The target is a histidine kinase from Catenovulum.

Target sequence: MVIDKADALERLAGNEQLFVMLVNKFTDQYKNSTQEVANLVSSGQLKDAAVLVHSIKGAAGNLSMIELYNHAKALEAELRAENTAVDSMLTDFSQALQAVIDETSSW

Starting nanobody, numbered sequentially along the chain: QVQLVESGGGLVQAGGSLRLSCAASGFNVGDYDMYWYRQAPGKEREWVAAIIIFFGSIEYADSVKGRFTISRDNAKNTVYLQMNSLKPEDTAVYYCYVSRGDKYWGQGTQVTVSA

Modelled complex:
């Protein structure tokens, strides 16, 4: 599930206008984050990569972006363990983030 | 026990100002998203303003943007709504709201704006 809109709206007392505004802020802020994470990993900056992925995980969880949350959680765990062999997890994370952007592009 | 208590409502002429307070207990206002909603007679409750912690942002409904300001004082555990340039259509009961797994509403404070 890309976004569990019903779950998010329950926390917002049915406020769809605010939900859409927050999703748009999310996509504006993180649309280039796959490339940024990949760059940080390739330069050995694993702590900075983990901080960025952690921020995305937190926002995805609050906006009920289920698949993105799960992939961000897995990727963050590997980066905090200082594992650089994360290419498949980066791909999964990238696809999940793009799925959010694609689903919300007409919002 | 989580409790939200609104105050500061009253009768004011159009163009006037009021400052609402939401005193919270049972949690720290700095740790959760905090919201103001309002409900006019015969209408659905509508969102007014929010402090969103995970983005560090403040958001307003279009109808109040530029006239209302939400803020908080963590030391007093209180959220405020400064309402300027009030219009008769701002007449409503104003509610403070937080979701902490369960949803918590204050009892509301009446704001009446006369022409």

Every structure and binding outcome here is computed rather than measured.

## Step 1

Q: The binder's Phe54 touches target Ala59, Asn62 and Leu63; Phe55 touches target Leu22, Lys25, Phe26 and Leu63; Ser57 grazes Lys25; and Tyr97 hydrogen-bonds to the target's Arg11 backbone. Is complex formation favoured by Phe54 to Tyr, Phe55 to Gly, Ser57 to Phe and Tyr97 to Gly?

A: It is predicted to be strongly disfavoured, so the starting design remains the incumbent, the best so far. No reliable pose emerges, perhaps because the glycines remove two contacting rings.

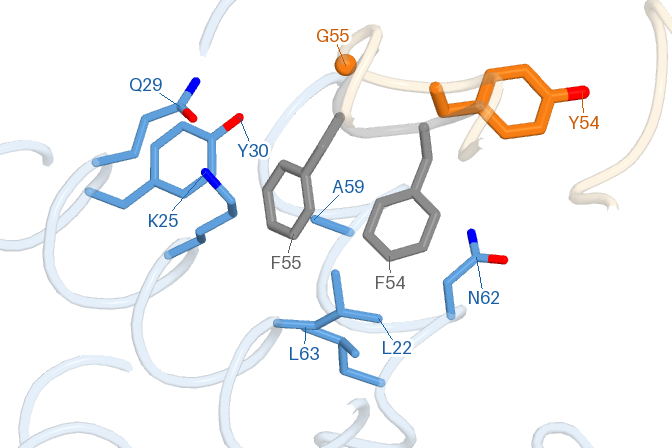
Phe54 to Tyr and Phe55 to Gly, overlaid on the earlier pose, with old side chains gray, new ones orange, and target residues including Leu22 and Leu63 blue. Here and below, any dashes link polar atoms that lie close in one sampled model; a bond that most other predictions lack is treated as absent in the text.

## Step 2

Q: Binder Ser99 rests against target Arg11. Does the Ser99 to Tyr variant bind better or worse than the incumbent?

A: Better; predicted binding improves, and the mutation is kept. Tyr99 also touches Arg11, probably covering more of its long side chain.

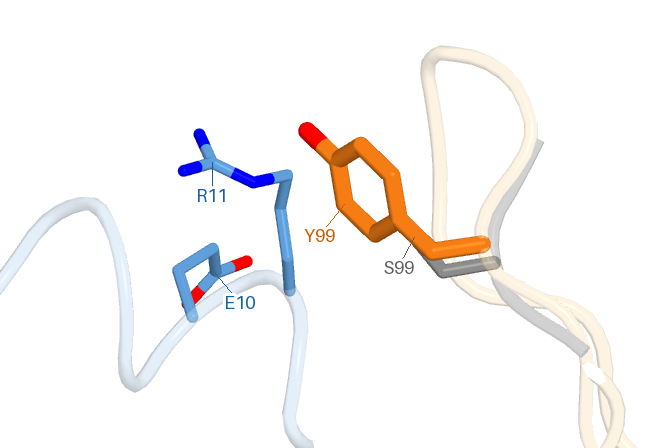
Ser99 to Tyr beside target Glu10 and Arg11.

## Step 3

Q: Binder Phe55 now touches target Leu22, Lys25 and Phe26. What does Phe55 to Ile do to the interaction?

A: It tightens the modelled interaction and is carried forward. Ile55 keeps Lys25 and Phe26, while binder Ser57 and Glu59 settle against Lys25. The smaller side chain may let them approach.

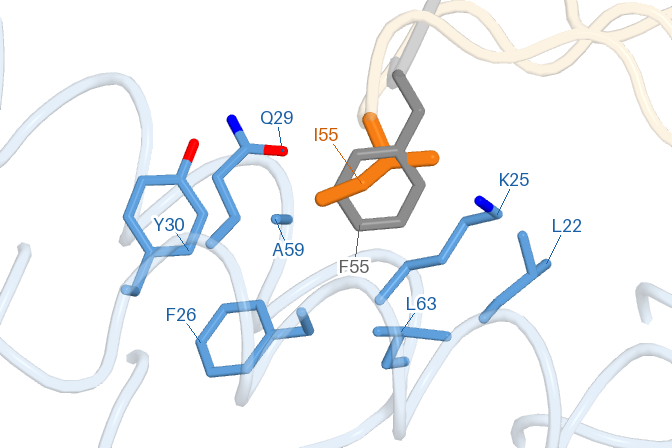
Phe55 to Ile near target Leu22, Lys25 and Phe26.

## Step 4

Q: Binder Tyr97 hydrogen-bonds to the target's Arg11 backbone and touches Ala13. Would Tyr97 to Phe hurt binding?

A: Yes, it is predicted to hurt, so Tyr97 stays. Phe97 keeps Ala13 and binder Tyr99 gains target Glu10, but the hydrogen bond disappears, suggesting that the hydroxyl matters.

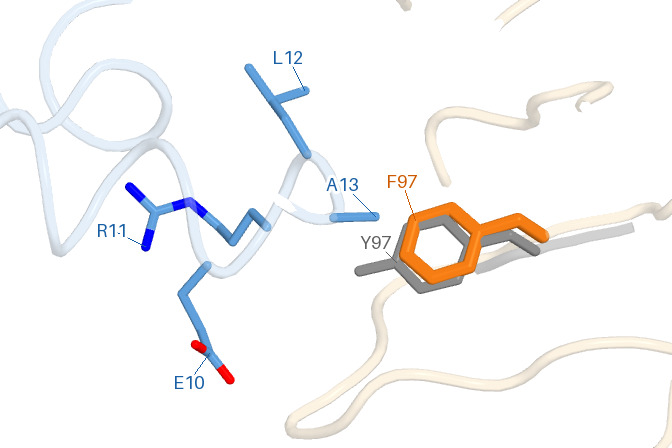
Tyr97 to Phe beside target Arg11 and Ala13.

## Step 5

Q: Binder Phe54 meets target Ala59, Asn62 and Leu63, and Ile55 meets Lys25 and Phe26; binder Gly30 and Arg100 lack steady partners. Do Gly30 to Ser, Phe54 to Pro, Ile55 to Phe and Arg100 to Leu favour the complex?

A: The prediction strongly disfavours it, and the incumbent stands. Phe55 adds Ala59, but Pro54 retains only Ala59, and binder Ser57 and Glu59 lose packing. Removing the ring at 54 plausibly contributes.

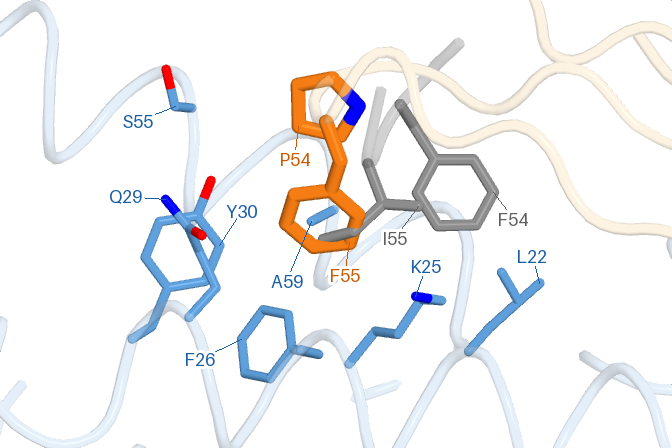
Ile55 to Phe and Phe54 to Pro near target Lys25, Phe26 and Ala59.

## Step 6

Q: Binder Ile55 touches target Lys25 and Phe26, Ser57 touches Lys25, and Lys103 touches target Glu10. Is binding better or worse with Ile55 to Leu, Ser57 to Thr and Lys103 to Gln?

A: Better, by prediction, and all three are kept. Leu55 lies against target Leu22 and Phe26, while Thr57 only brushes Lys25. Gln103 and binder Tyr97 both hydrogen-bond to the Glu10 backbone, and Tyr99 reaches Glu10. These gains may outweigh binder Asp102 now sitting near the like-charged Glu10.

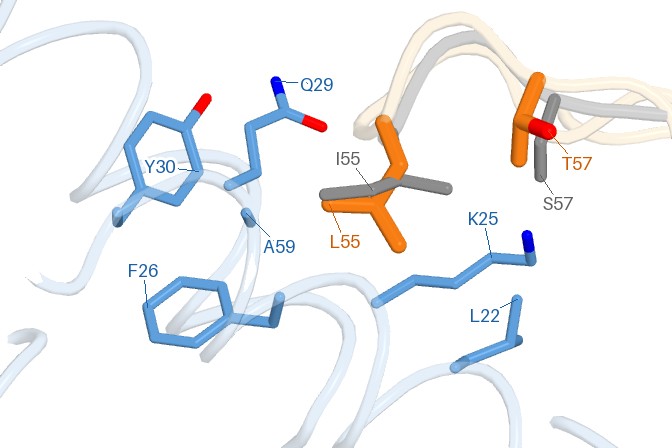
Ile55 to Leu and Ser57 to Thr near target Leu22, Lys25 and Phe26.

## Step 7

Q: Binder Leu55 touches target Leu22 and Phe26, Glu59 forms a salt bridge with target Lys25, and Tyr97 bonds to the target backbone. What do Leu55 to Val, Glu59 to Gln and Tyr97 to Gly do?

A: They greatly loosen the predicted interaction and are dropped. The pose is uncertain, but losing both a charge and a hydrogen-bonding ring is probably costly.

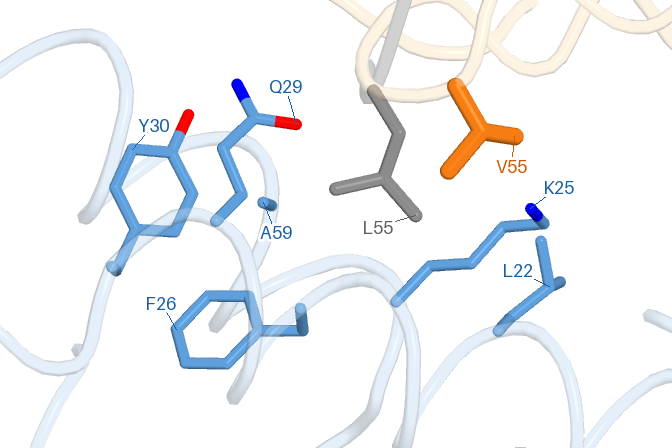
Leu55 to Val near target Leu22 and Phe26.

## Step 8

Q: Binder Asp33 grazes target Asn62, while Tyr97, Tyr99 and Gln103 gather around target Glu10 and Arg11. Would Asp33 to Asn, Tyr97 to Leu, Tyr99 to Phe and Gln103 to Leu hurt?

A: Yes, expected binding drops, and the incumbent stays. Asn33 gains a hydrogen bond to Asn62 and Leu103 meets target Arg11 and Ala13, apparently too little to replace the backbone bonds from 97 and 103.

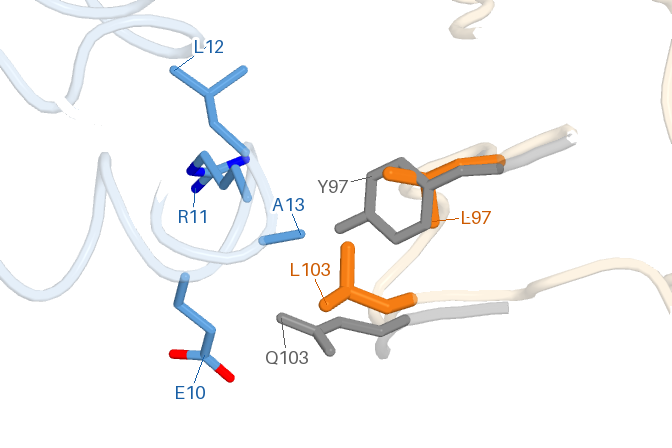
Tyr97 to Leu and Gln103 to Leu beside target Glu10 through Ala13.

## Step 9

Q: Binder Tyr35 touches target Leu12 and Leu18, Leu55 touches Leu22 and Phe26, and Tyr97 bonds to the target backbone. Is the complex favoured by Tyr35 to Phe, Leu55 to Arg and Tyr97 to Arg?

A: It is heavily disfavoured in the prediction, and none is kept. No dependable pose results; charged arginines may suit these largely nonpolar surroundings poorly.

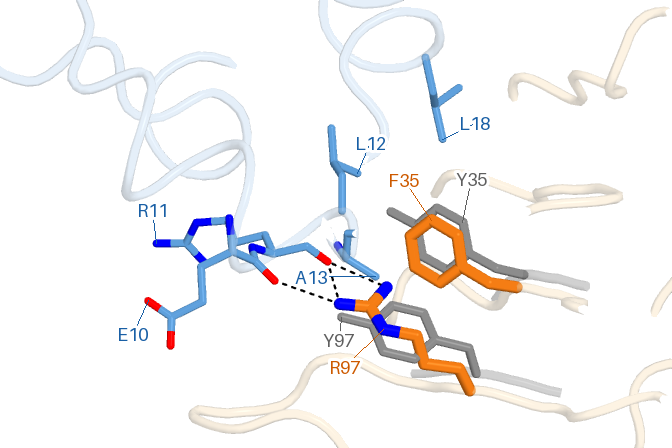
Tyr97 to Arg and Tyr35 to Phe near target Arg11, Leu12 and Leu18.

## Step 10

Q: Binder Leu55 meets target Leu22 and Phe26, Tyr99 meets Glu10 and Arg11, and Gln103 bonds to Glu10. Is binding better or worse with Leu55 to Phe, Tyr99 to Leu and Gln103 to Arg?

A: Far worse, as computed, so the incumbent remains. Phe55 adds target Ala59 and Leu63, and Arg103 forms a salt bridge with Glu10. However, Leu99 keeps only Arg11 and both bonds to the Glu10 backbone vanish, which may matter more.

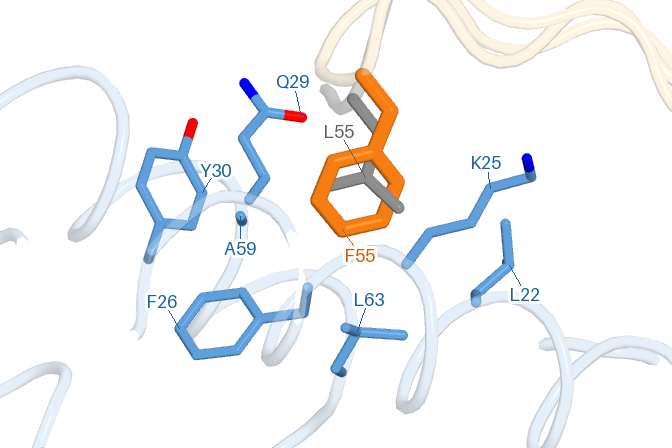
Leu55 to Phe among target Leu22, Phe26, Ala59 and Leu63.

## Step 11

Q: Binder Tyr99 lies against target Glu10 and Arg11. What does Tyr99 to Asp do to the interaction?

A: It sharply loosens the modelled interaction and is discarded. Asp99 gains a salt bridge with Arg11 but leaves Glu10, and binder Tyr97 loses its Glu10 bond. The ring seems to support its neighbours in a way this charge pair cannot.

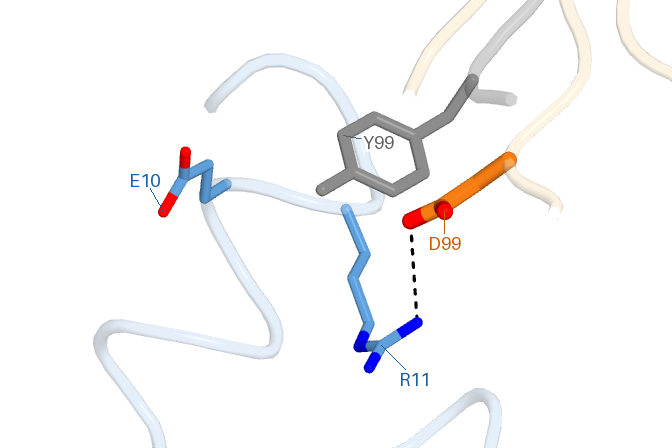
Tyr99 to Asp beside target Glu10 and Arg11.

## Step 12

Q: Binder Leu55 contacts target Leu22 and Phe26. Would Leu55 to Val alone hurt?

A: Yes, it is predicted to hurt, and Leu55 stays. Val55 only skims those residues, and binder Trp47 loses target Met21. Valine is probably too short.

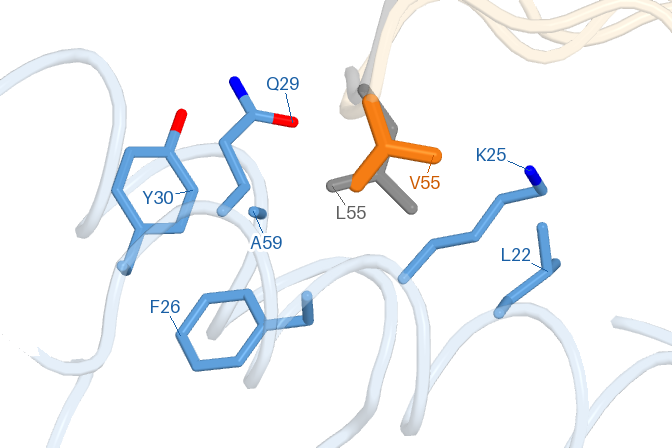
Leu55 to Val near target Leu22, Phe26 and Gln29.

## Step 13

Q: Binder Tyr35, Phe54, Glu59 and Tyr99 have target partners including Leu12, Leu63, Lys25 and Arg11, respectively. Do Tyr35 to Arg, Phe54 to Thr, Glu59 to Gly and Tyr99 to Phe favour the complex?

A: They strongly disfavour the predicted complex and are rejected. Without a trustworthy pose, contacts cannot show which mutation is responsible.

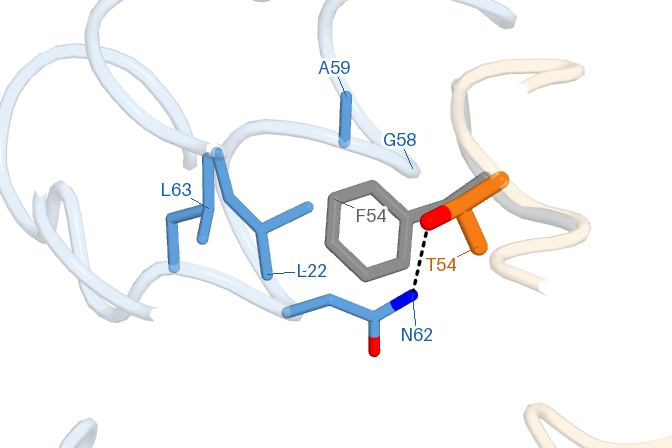
Phe54 to Thr near target Ala59, Asn62 and Leu63.

## Step 14

Q: Binder Asp33 brushes target Asn62, Leu55 touches Leu22 and Phe26, and Arg100 has no lasting partner. Is binding better or worse with Asp33 to Pro, Leu55 to Phe and Arg100 to Ile?

A: Neither; predicted binding is about the same, and the incumbent stays. Phe55 keeps leucine's partners and adds target Lys25, while Pro33 and Ile100 remain peripheral. A ring at 55 appears tolerable in this combination.

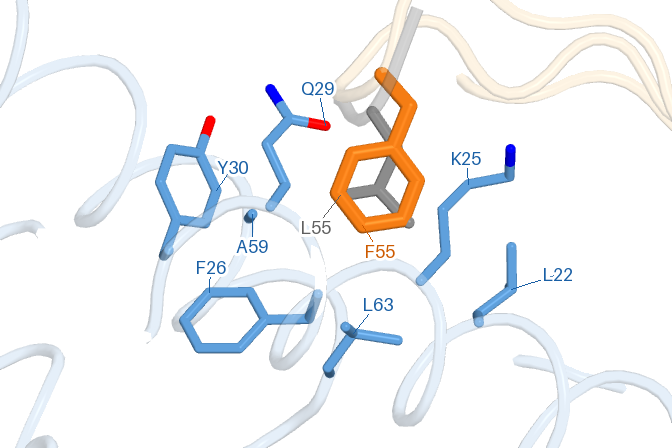
Leu55 to Phe near target Leu22, Lys25 and Phe26.

## Step 15

Q: Binder Leu55 touches target Leu22 and Phe26, Glu59 pairs with Lys25, and Tyr97 and Tyr99 engage target Glu10 and Arg11. What do Leu55 to Ile, Glu59 to Arg, Tyr97 to Ser and Tyr99 to Arg do?

A: They loosen the computed interaction severely and are dropped. The binder cannot be placed reliably. Two rings are gone, and the arginines may repel Lys25 and Arg11.

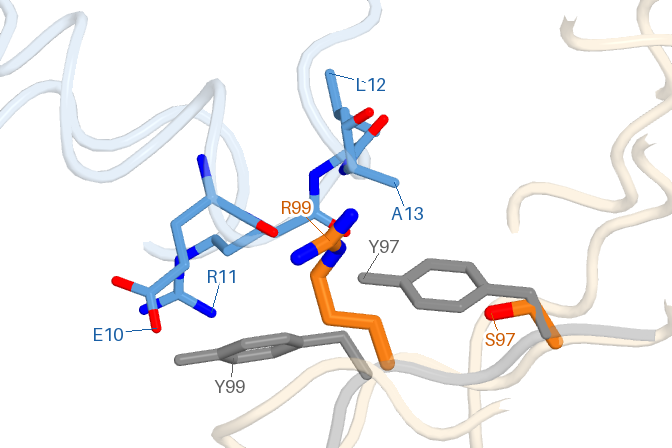
Tyr99 to Arg and Tyr97 to Ser, overlaid on the earlier pose beside target Glu10 through Ala13.

## Step 16

Q: Binder Asp33 grazes target Asn62, Asp102 sits near target Glu10, and Arg100 and Gly101 lack steady contacts. Would Asp33 to Ser, Arg100 to Ile, Gly101 to Arg and Asp102 to Arg hurt?

A: No, they are predicted to help, and this becomes the incumbent. None of the new residues touches the target consistently. Relief of the repulsion between Asp102 and Glu10 is plausible, though that mutation is not tested alone.

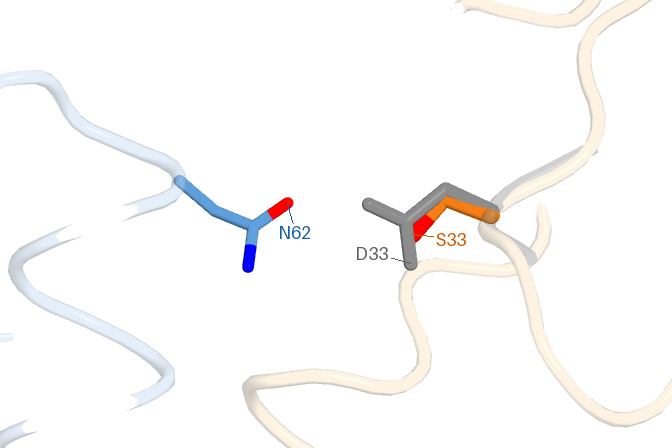
Asp33 to Ser near target Asn62.

## Step 17

Q: Binder Phe54 rests on target Ala59, Asn62 and Leu63. Is complex formation favoured or disfavoured by Phe54 to Gln?

A: Disfavoured, by prediction, so Phe54 stays. Gln54 keeps Ala59 and Asn62 and adds target Gly58, but loses Leu63. A polar amide probably replaces the ring's hydrophobic packing poorly.

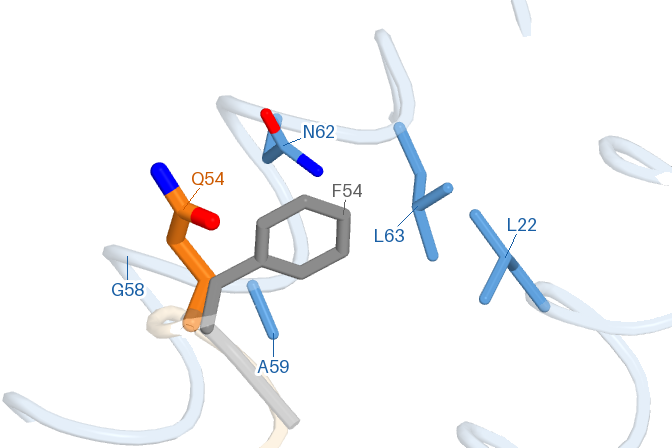
Phe54 to Gln among target Gly58, Ala59, Asn62 and Leu63.

## Step 18

Q: Binder Tyr35 touches target Leu12 and Leu18, Ile52 touches Leu22, and Phe54 touches target Ala59, Asn62 and Leu63. Is binding better or worse with Tyr35 to Gln, Ile52 to Ala and Phe54 to Arg?

A: Far worse, as modelled, and the incumbent stands. Ala52 still meets Leu22, but Gln35 makes only glancing contacts, Arg54 reaches just target Gly58 and Ala59, and binder Glu59 loses its salt bridge. Poorer coverage of the target's leucines likely contributes.

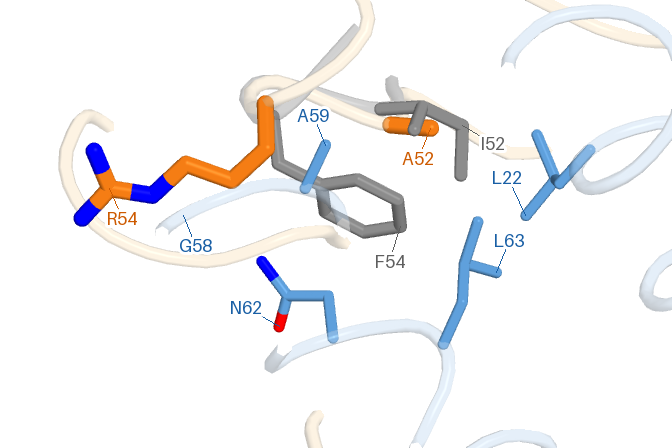
Phe54 to Arg and Ile52 to Ala near target Leu22, Gly58 and Ala59.

## What this target wants

The best design comes from step 16, also carries the changes accumulated through steps 2, 3 and 6, and is predicted to bind far better than the start.

Final sequence: QVQLVESGGGLVQAGGSLRLSCAASGFNVGDYSMYWYRQAPGKEREWVAAIIIFLGTIEYADSVKGRFTISRDNAKNTVYLQMNSLKPEDTAVYYCYVYIRRQYWGQGTQVTVSA

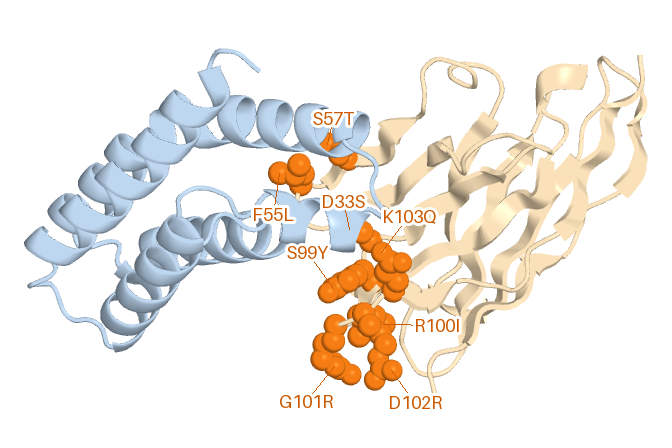
The final complex, with the target pale blue, the binder pale orange, and side chains that differ from the start as orange spheres.

At the target's Glu10 to Ala13 stretch, the predictions favour backbone hydrogen bonds and aromatic packing. Binder Tyr37, Tyr97 and Gln103 supply the bonds, while Tyr99 and Trp105 add rings. Single mutations support tyrosine at both 97 and 99.

Along the target's helices, they favour hydrophobic cover from binder Tyr35, Trp47, Ile52 and Phe54, with a nonpolar side chain larger than valine, such as leucine, at 55. Binder Glu59 pairs with target Lys25, though its contribution is never isolated.

The predictions argue against polar replacements for Phe54, against giving up rings or backbone bonds for new salt bridges and, more tentatively, against negative charge near target Glu10.